# Side-chain changes in a minibinder against a Polymorphobacter DUF2141 protein

The surface that the binder covers on this DUF2141 domain-containing protein from Polymorphobacter is built from strands and adjoining loops, where aliphatic and aromatic side chains lie among charged and polar groups. The binder is a helical protein of 74 residues. All structures and binding outcomes described here are predicted by computation, and none is measured.

Target sequence: MMKLLGGAATAAALVFGAATPSAAQTQVLGTDVAACAPGAAGPAALVRVSGLKDREGRLRLQYYSDDPKTFLASGAFIRRQEVPMTPYGDMVLCITVPAPGAYAFVVLHDRDEDGKLSIWSDGVGFSNNIKLALAKPKLAPILYTVGPGVTPIHIIMNYRRGLSVRPLAQ

Starting binder sequence: QHNPPVDAALFFIVMAKIVRMPGPFDYDSQAAAMAAELPEEDREEFYRLARRGREAMDDNEALDELLDELNRRR

Predicted complex (target, then binder):
Amino acid sequence: MMKLLGGAATAAALVFGAATPSAAQTQVLGTDVAACAPGAAGPAALVRVSGLKDREGRLRLQYYSDDPKTFLASGAFIRRQEVPMTPYGDMVLCITVPAPGAYAFVVLHDRDEDGKLSIWSDGVGFSNNIKLALAKPKLAPILYTVGPGVTPIHIIMNYRRGLSVRPLAQ
Amino acid sequence: QHNPPVDAALFFIVMAKIVRMPGPFDYDSQAAAMAAELPEEDREEFYRLARRGREAMDDNEALDELLDELNRRR
Repeated sequence: MMKLLGGAATAAALVFGAATPSAAQTQVLGTDVAACAPGAAGPAALVRVSGLKDREGRLRLQYYSDDPKTFLASGAFIRRQEVPMTPYGDMVLCITVPAPGAYAFVVLHDRDEDGKLSIWSDGVGFSNNIKLALAKPKLAPILYTVGPGVTPIHIIMNYRRGLSVRPLAQ
Repeated sequence: QHNPPVDAALFFIVMAKIVRMPGPFDYDSQAAAMAAELPEEDREEFYRLARRGREAMDDNEALDELLDELNRRR
């Protein structure tokens, strides 16, 4: 296939070829996507969320500092993002942190379309995939070190089953 | 030993803290949904405990004390 055009028009045509190769990659979502691009300096977390029960509602990603006084306190998250659920597959979100260090990441799957959070239907996941019990989650096991660059994190969602909250595969 | 209204209240309060229910209205409606799954004789105690959870929700020290109490009663 020879060039369709030779001049400046092929600059647009040359970029056409780049449009489809990135479709083989899982789309990175959120307002901070550029911070996780290849070669990005960070500091940022690239969070892959798996074990999603369905595709209803929205996914919320937020994180807390390593201060136990503010963990899960109202309004005490450092940064929060929400995205609509994608039709299938794992979801990958990029979120910046203010400095390298330890942070507690929390993902919520808000499955109700009326925008209200619900203990019946919502999913939850924490960094380090701690096992959830009938106790307030402890900060120390959740803390995840984010380096100066882009740090990958894998979070597996948990959903209600009776009086427990666990991954679907368990 | 097993104590169903205490187990349910403990689950409800922990989950409400994690999902950060925004206000008394949403909390009370979700408490009612949880209570509907309990035998009628357990609902009054569940509601009492859930109300204590709502009052403590924004005070981590008070919430930790409540959760410790409920875990001792299980």

Each round alters the working design, the best binder so far, and is judged against it.

## M15Q

Replacing Met15 in the binder's first helix with glutamine leaves predicted affinity about the same. Gln15 keeps the contact with target Ile119 and adds a hydrogen bond to its backbone. That bond may only repay the cost of taking an amide out of water. Met15 stays.

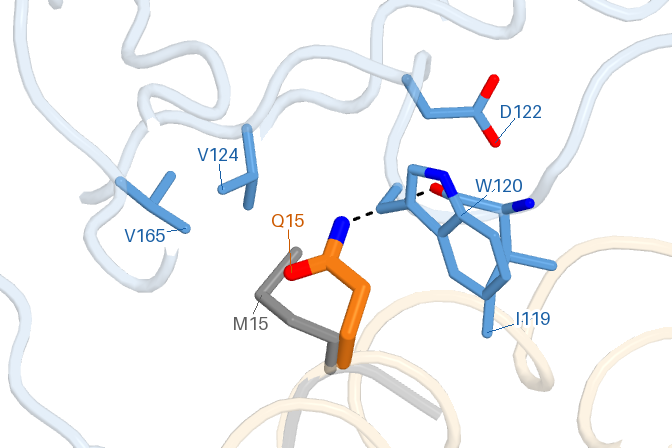
M15Q near target Ile119, Trp120 and Val165, with the old side chain gray, the new one orange and target residues blue. In every panel, a dashed line is a polar contact in that particular model; a bond that most other predictions lack is treated as absent in the text.

## Q30E+R52K

Q30E in helix 2, together with R52K in helix 3, scores below the working design and is dropped. Like glutamine, Glu30 touches target Ser118 and bonds to the Ile119 backbone, and it adds a hydrogen bond to Trp120. Binder position 52 has no lasting target contact in either form. Partly burying a carboxylate could outweigh the added bond, although the two changes cannot be separated.

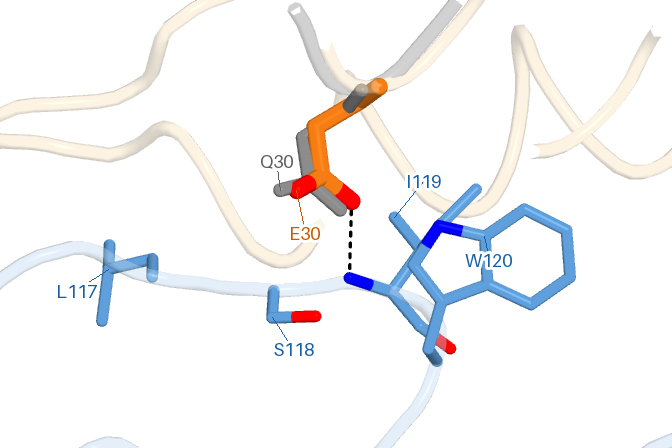
Q30E beside target Ser118, Ile119 and Trp120.

## M21W+Q30N

With M21W in helix 1 and Q30N in helix 2, predicted affinity is lower, so neither is kept. Whereas Met21 rests against target Ile119, Trp21 lies against the target's strand residues Arg60, Gln62 and Arg80. The shorter Asn30 bonds to the target backbone at Leu117 and Ile119 but gives up Ser118. Either change could be responsible.

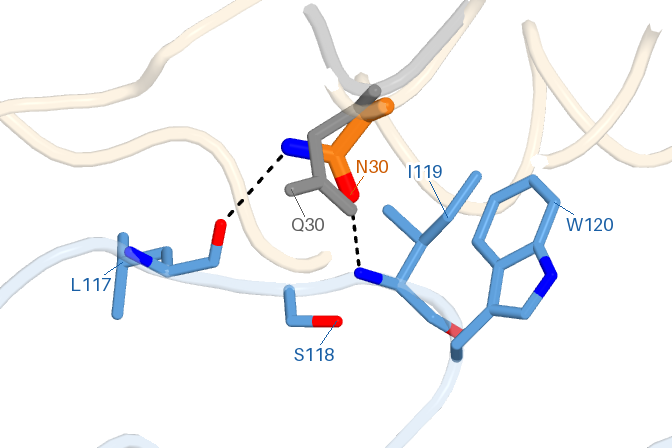
Q30N among target Leu117, Ser118 and Ile119.

## F11L+F12H

The neighbouring helix 1 changes F11L+F12H score about level with the working design. Leu11 still meets target Leu134, Arg160 and Leu163 but falls short of Val165, while His12 preserves the contact with target Ile119. The replacements seem to cover enough of the same surface, but both phenylalanines remain.

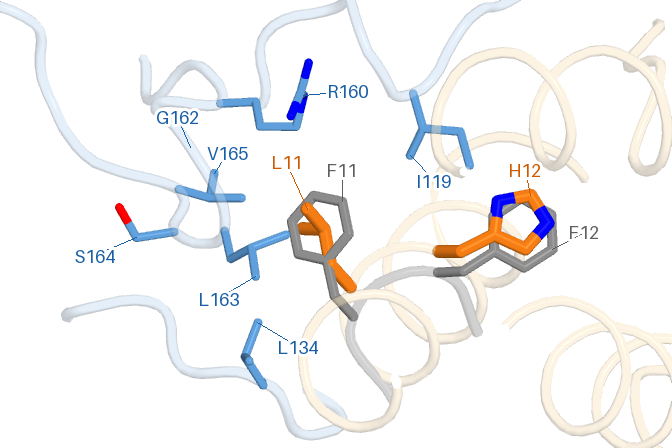
F11L+F12H with target Ile119, Leu134, Arg160, Leu163 and Val165.

## F11L+R20N

Pairing F11L with R20N, further along helix 1, makes little difference to predicted affinity and is not adopted. Leu11 again loses target Val165. Arg20 bonds to the backbone of target Ala73 and leans on Ser74, whereas Asn20 only grazes that loop and Arg80. The arginine's contacts therefore appear dispensable in this setting.

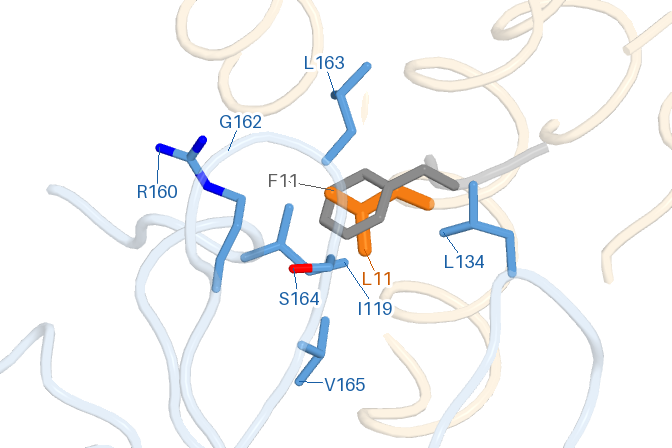
F11L facing target Leu134, Arg160, Leu163 and Val165.

## N60P

Proline in place of the binder's Asn60, in helix 4, scores below the working design. A hydrogen bond to the backbone of target Lys69 disappears, leaving only a glancing contact with Lys136. The lost bond may explain the decline, as may proline's constraint on the helical backbone. Asn60 is retained.

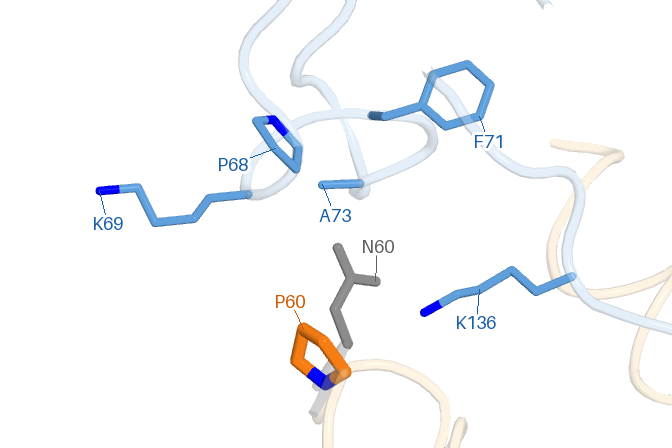
N60P near target Lys69 and Lys136.

## Q30R

Predicted affinity is essentially unchanged by Q30R. Arginine trades glutamine's contacts with target Ser118 and the Ile119 backbone for a place against Trp120 and a salt bridge to Asp122. Contacts with target Ile119 also shift toward binder helix 2. Gains and losses plausibly cancel, and Gln30 stays.

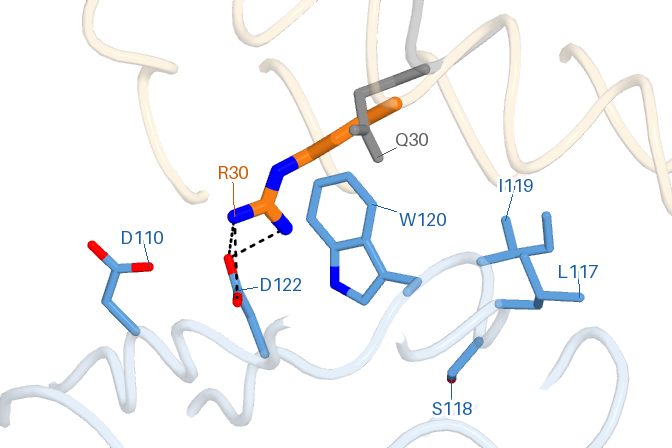
Q30R with target Ser118, Ile119, Trp120 and Asp122.

## P22F

P22F, at the end of helix 1, scores above the starting sequence and becomes the working design. Pro22 has no persistent partner, but Phe22 settles against the target's strand residues Gln62, Val106, Val107 and Leu108, and its backbone hydrogen-bonds to Arg60 and Arg80.

The neighbouring binder residue Met21 leaves target Ile119 for Tyr64 and bonds through its backbone to Gln62. Covering nonpolar strand surface with a ring, perhaps helped by releasing proline's backbone constraint, seems to outweigh losses such as the bond from binder Lys17 to target Leu72.

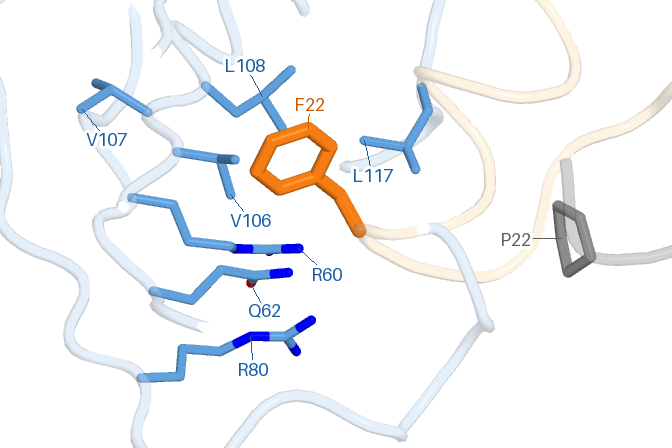
P22F, with the old binder laid onto the new pose, near target Arg60, Gln62, Arg80, Val106 and Leu108.

## L10Y

Predicted affinity is far lower with L10Y in helix 1, and the change is discarded. Leu10 sits against target Leu134, and Tyr10 touches both Leu134 and Ala135, so the contacts do not explain the fall. A larger, rigid ring with a polar tip may fit poorly here.

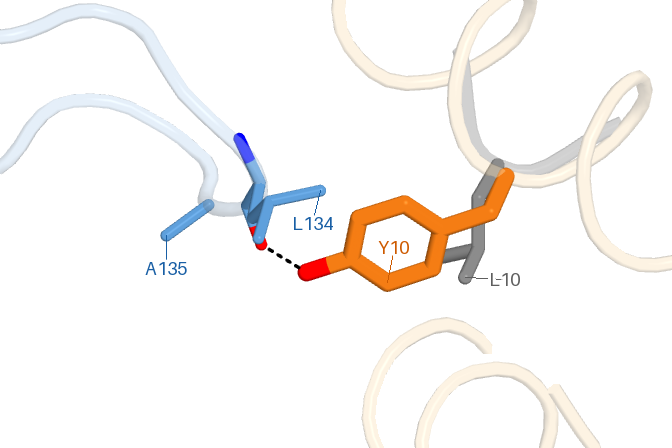
L10Y beside target Leu134 and Ala135.

## A33R+N71M

A33R in helix 2 and N71M in helix 4 together give higher predicted affinity, and both are carried forward. Arg33 keeps alanine's contact with target Trp120, offering the ring a longer, cationic side chain. Met71 exchanges a hydrogen bond to the backbone of target Leu134 for packing against that residue, and binder Phe11 gains target Ile119. Better coverage of hydrophobic loop residues is a plausible cause, but neither change can be credited alone.

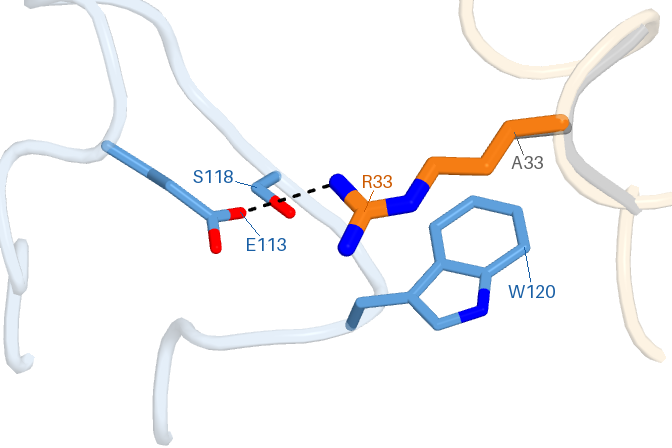
A33R near target Glu113, Ser118 and Trp120.

## G23N

G23N, in the loop after helix 1, scores below the working design and is set aside. Gly23 only brushes target Arg80 and Leu117, whereas Asn23 rests on Leu117 and hydrogen-bonds to Arg60. Among other shifts, binder Ile18 and Met21 both lose target Phe126. A side chain here may disturb the turn that seats the helix.

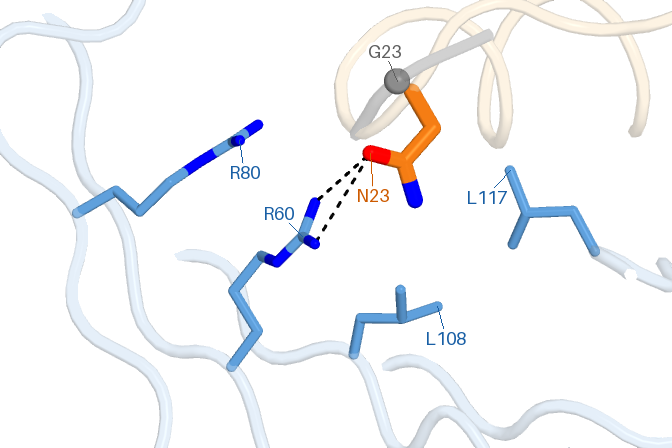
G23N with target Arg60, Arg80 and Leu117.

## Q30Y

Tyrosine at binder position 30 lowers predicted affinity, so glutamine remains. Tyr30 spreads over target Ser118, Ile119 and Trp120 and bonds to Ser118, but lacks glutamine's bond to the Ile119 backbone. Arginine gives up that bond without penalty in an earlier design, so the cost may lie instead in accommodating the ring: binder Phe11, Arg20 and Met21 all lose contacts.

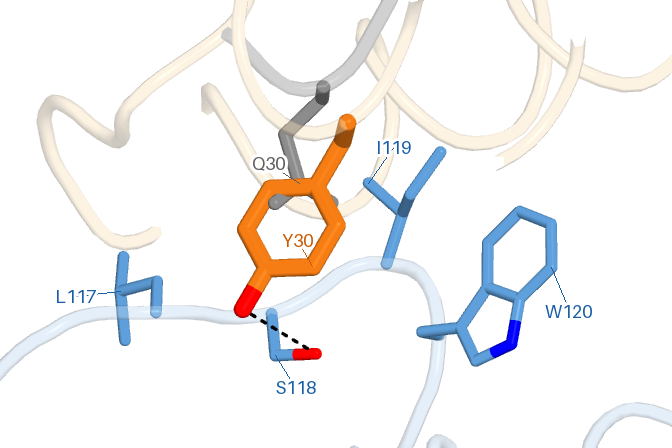
Q30Y against target Ser118, Ile119 and Trp120.

## F22N+L67A

The combination of F22N in helix 1 and L67A in helix 4 scores far below the working design and is rejected. Asn22 touches target Arg60 and Leu108 and hydrogen-bonds to Gln62, but loses Val106, Val107 and the bond to Arg80. Ala67 no longer reaches target Lys136 as leucine does. Removing the ring probably matters, given the result of P22F, although the shortened side chain in helix 4 may contribute.

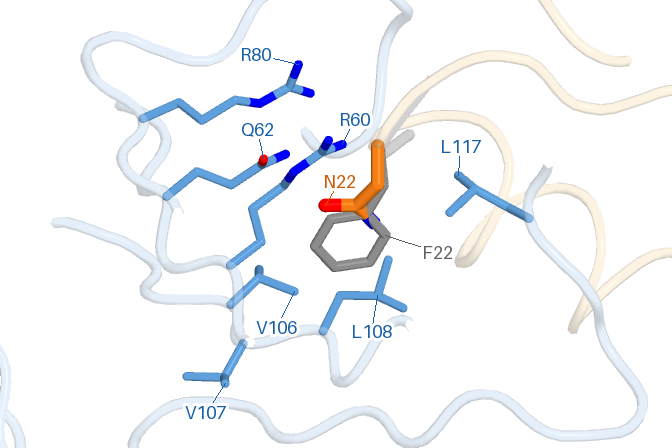
F22N among target Arg60, Gln62, Val106, Val107 and Leu108.

## E37Q

E37Q in helix 2 scores on a par with the working design, which keeps Glu37. Glutamine stays against target Trp120 but loses the hydrogen bond to it and the salt bridge to target Arg160. These polar links apparently add little, perhaps because water competes for them.

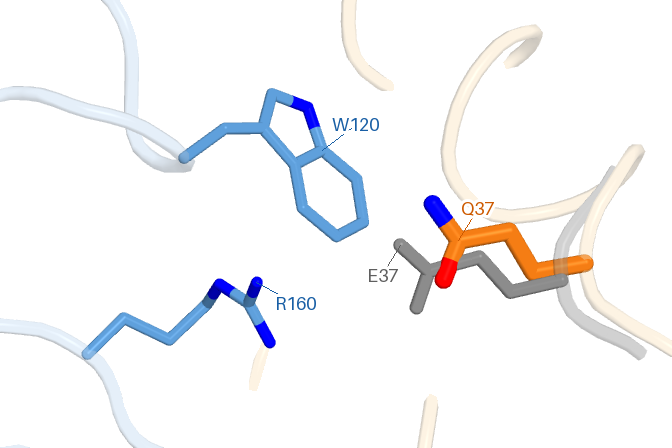
E37Q beside target Trp120 and Arg160.

## V19F

Predicted affinity is higher with V19F in helix 1, which joins the working design. Val19 contacts target Leu117, while Phe19 extends across Ser118, Ile119, Asp122 and Val124. Binder Phe22 also gains target Val124, though binder Ile18 loses Phe126. The larger side chain probably fills space between the target's loop and strand that valine leaves open.

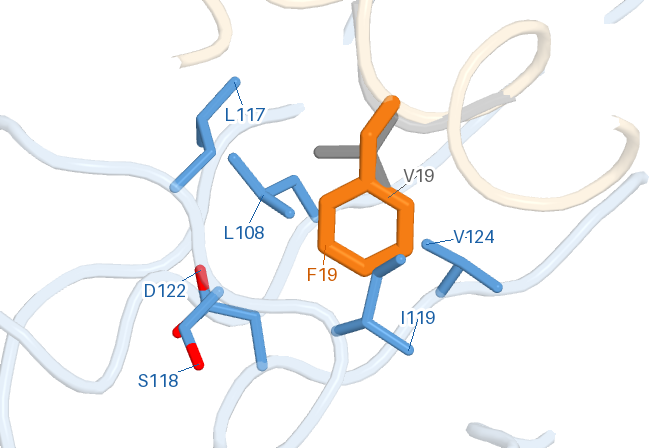
V19F with target Leu117, Ser118, Ile119, Asp122 and Val124.

## G23V

Valine at binder loop position 23 scores below the working design, and glycine is kept. Val23 makes firmer contact with target Leu117, but binder Phe11 loses target Ile119 and the Arg20 backbone loses its bond to target Ser74. Since a polar and a nonpolar replacement both fare worse, glycine's small size or backbone freedom is probably what counts.

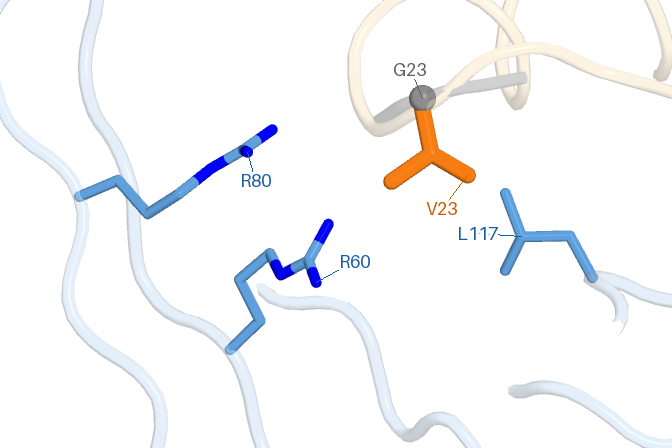
G23V near target Arg60, Arg80 and Leu117.

## V19F+P22F+A33R+N71M

The best design overall carries V19F+P22F+A33R+N71M. It scores far above the starting binder, and its interface is predicted with confidence.

Final binder sequence: QHNPPVDAALFFIVMAKIFRMFGPFDYDSQAARMAAELPEEDREEFYRLARRGREAMDDNEALDELLDELMRRR

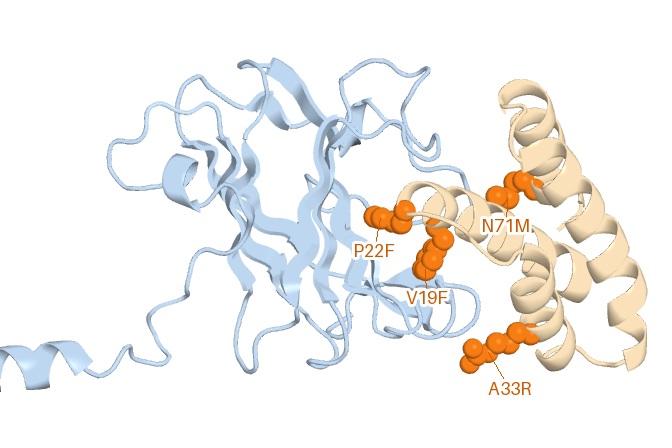
The whole final complex, with the target pale blue, the binder pale orange and side chains that differ from the start as orange spheres.

The predictions favor a binder whose first helix presents a broad hydrophobic face. Phenylalanine suits position 22, over the target strand from Val106 to Leu108, and position 19, against target Ile119 and Val124. Binder Met21 lies alongside on target Tyr64 and Phe126. On the flanks, Arg33 against target Trp120 and Met71 against target Leu134 are favored as a pair, while Leu67 rests on target Lys136.

Binder positions 11, 12, 15, 20 and 37 tolerate the replacements tried, and position 30 accepts glutamine or arginine. The predictions disfavor tyrosine at 30 and especially in place of Leu10, proline in place of Asn60, and asparagine or valine in place of Gly23. They also strongly disfavor stripping the large nonpolar side chains from 22 and 67 together. Added hydrogen bonds bring no dependable gain in predicted affinity, and the modelled target responds best to well-fitted coverage of its hydrophobic residues.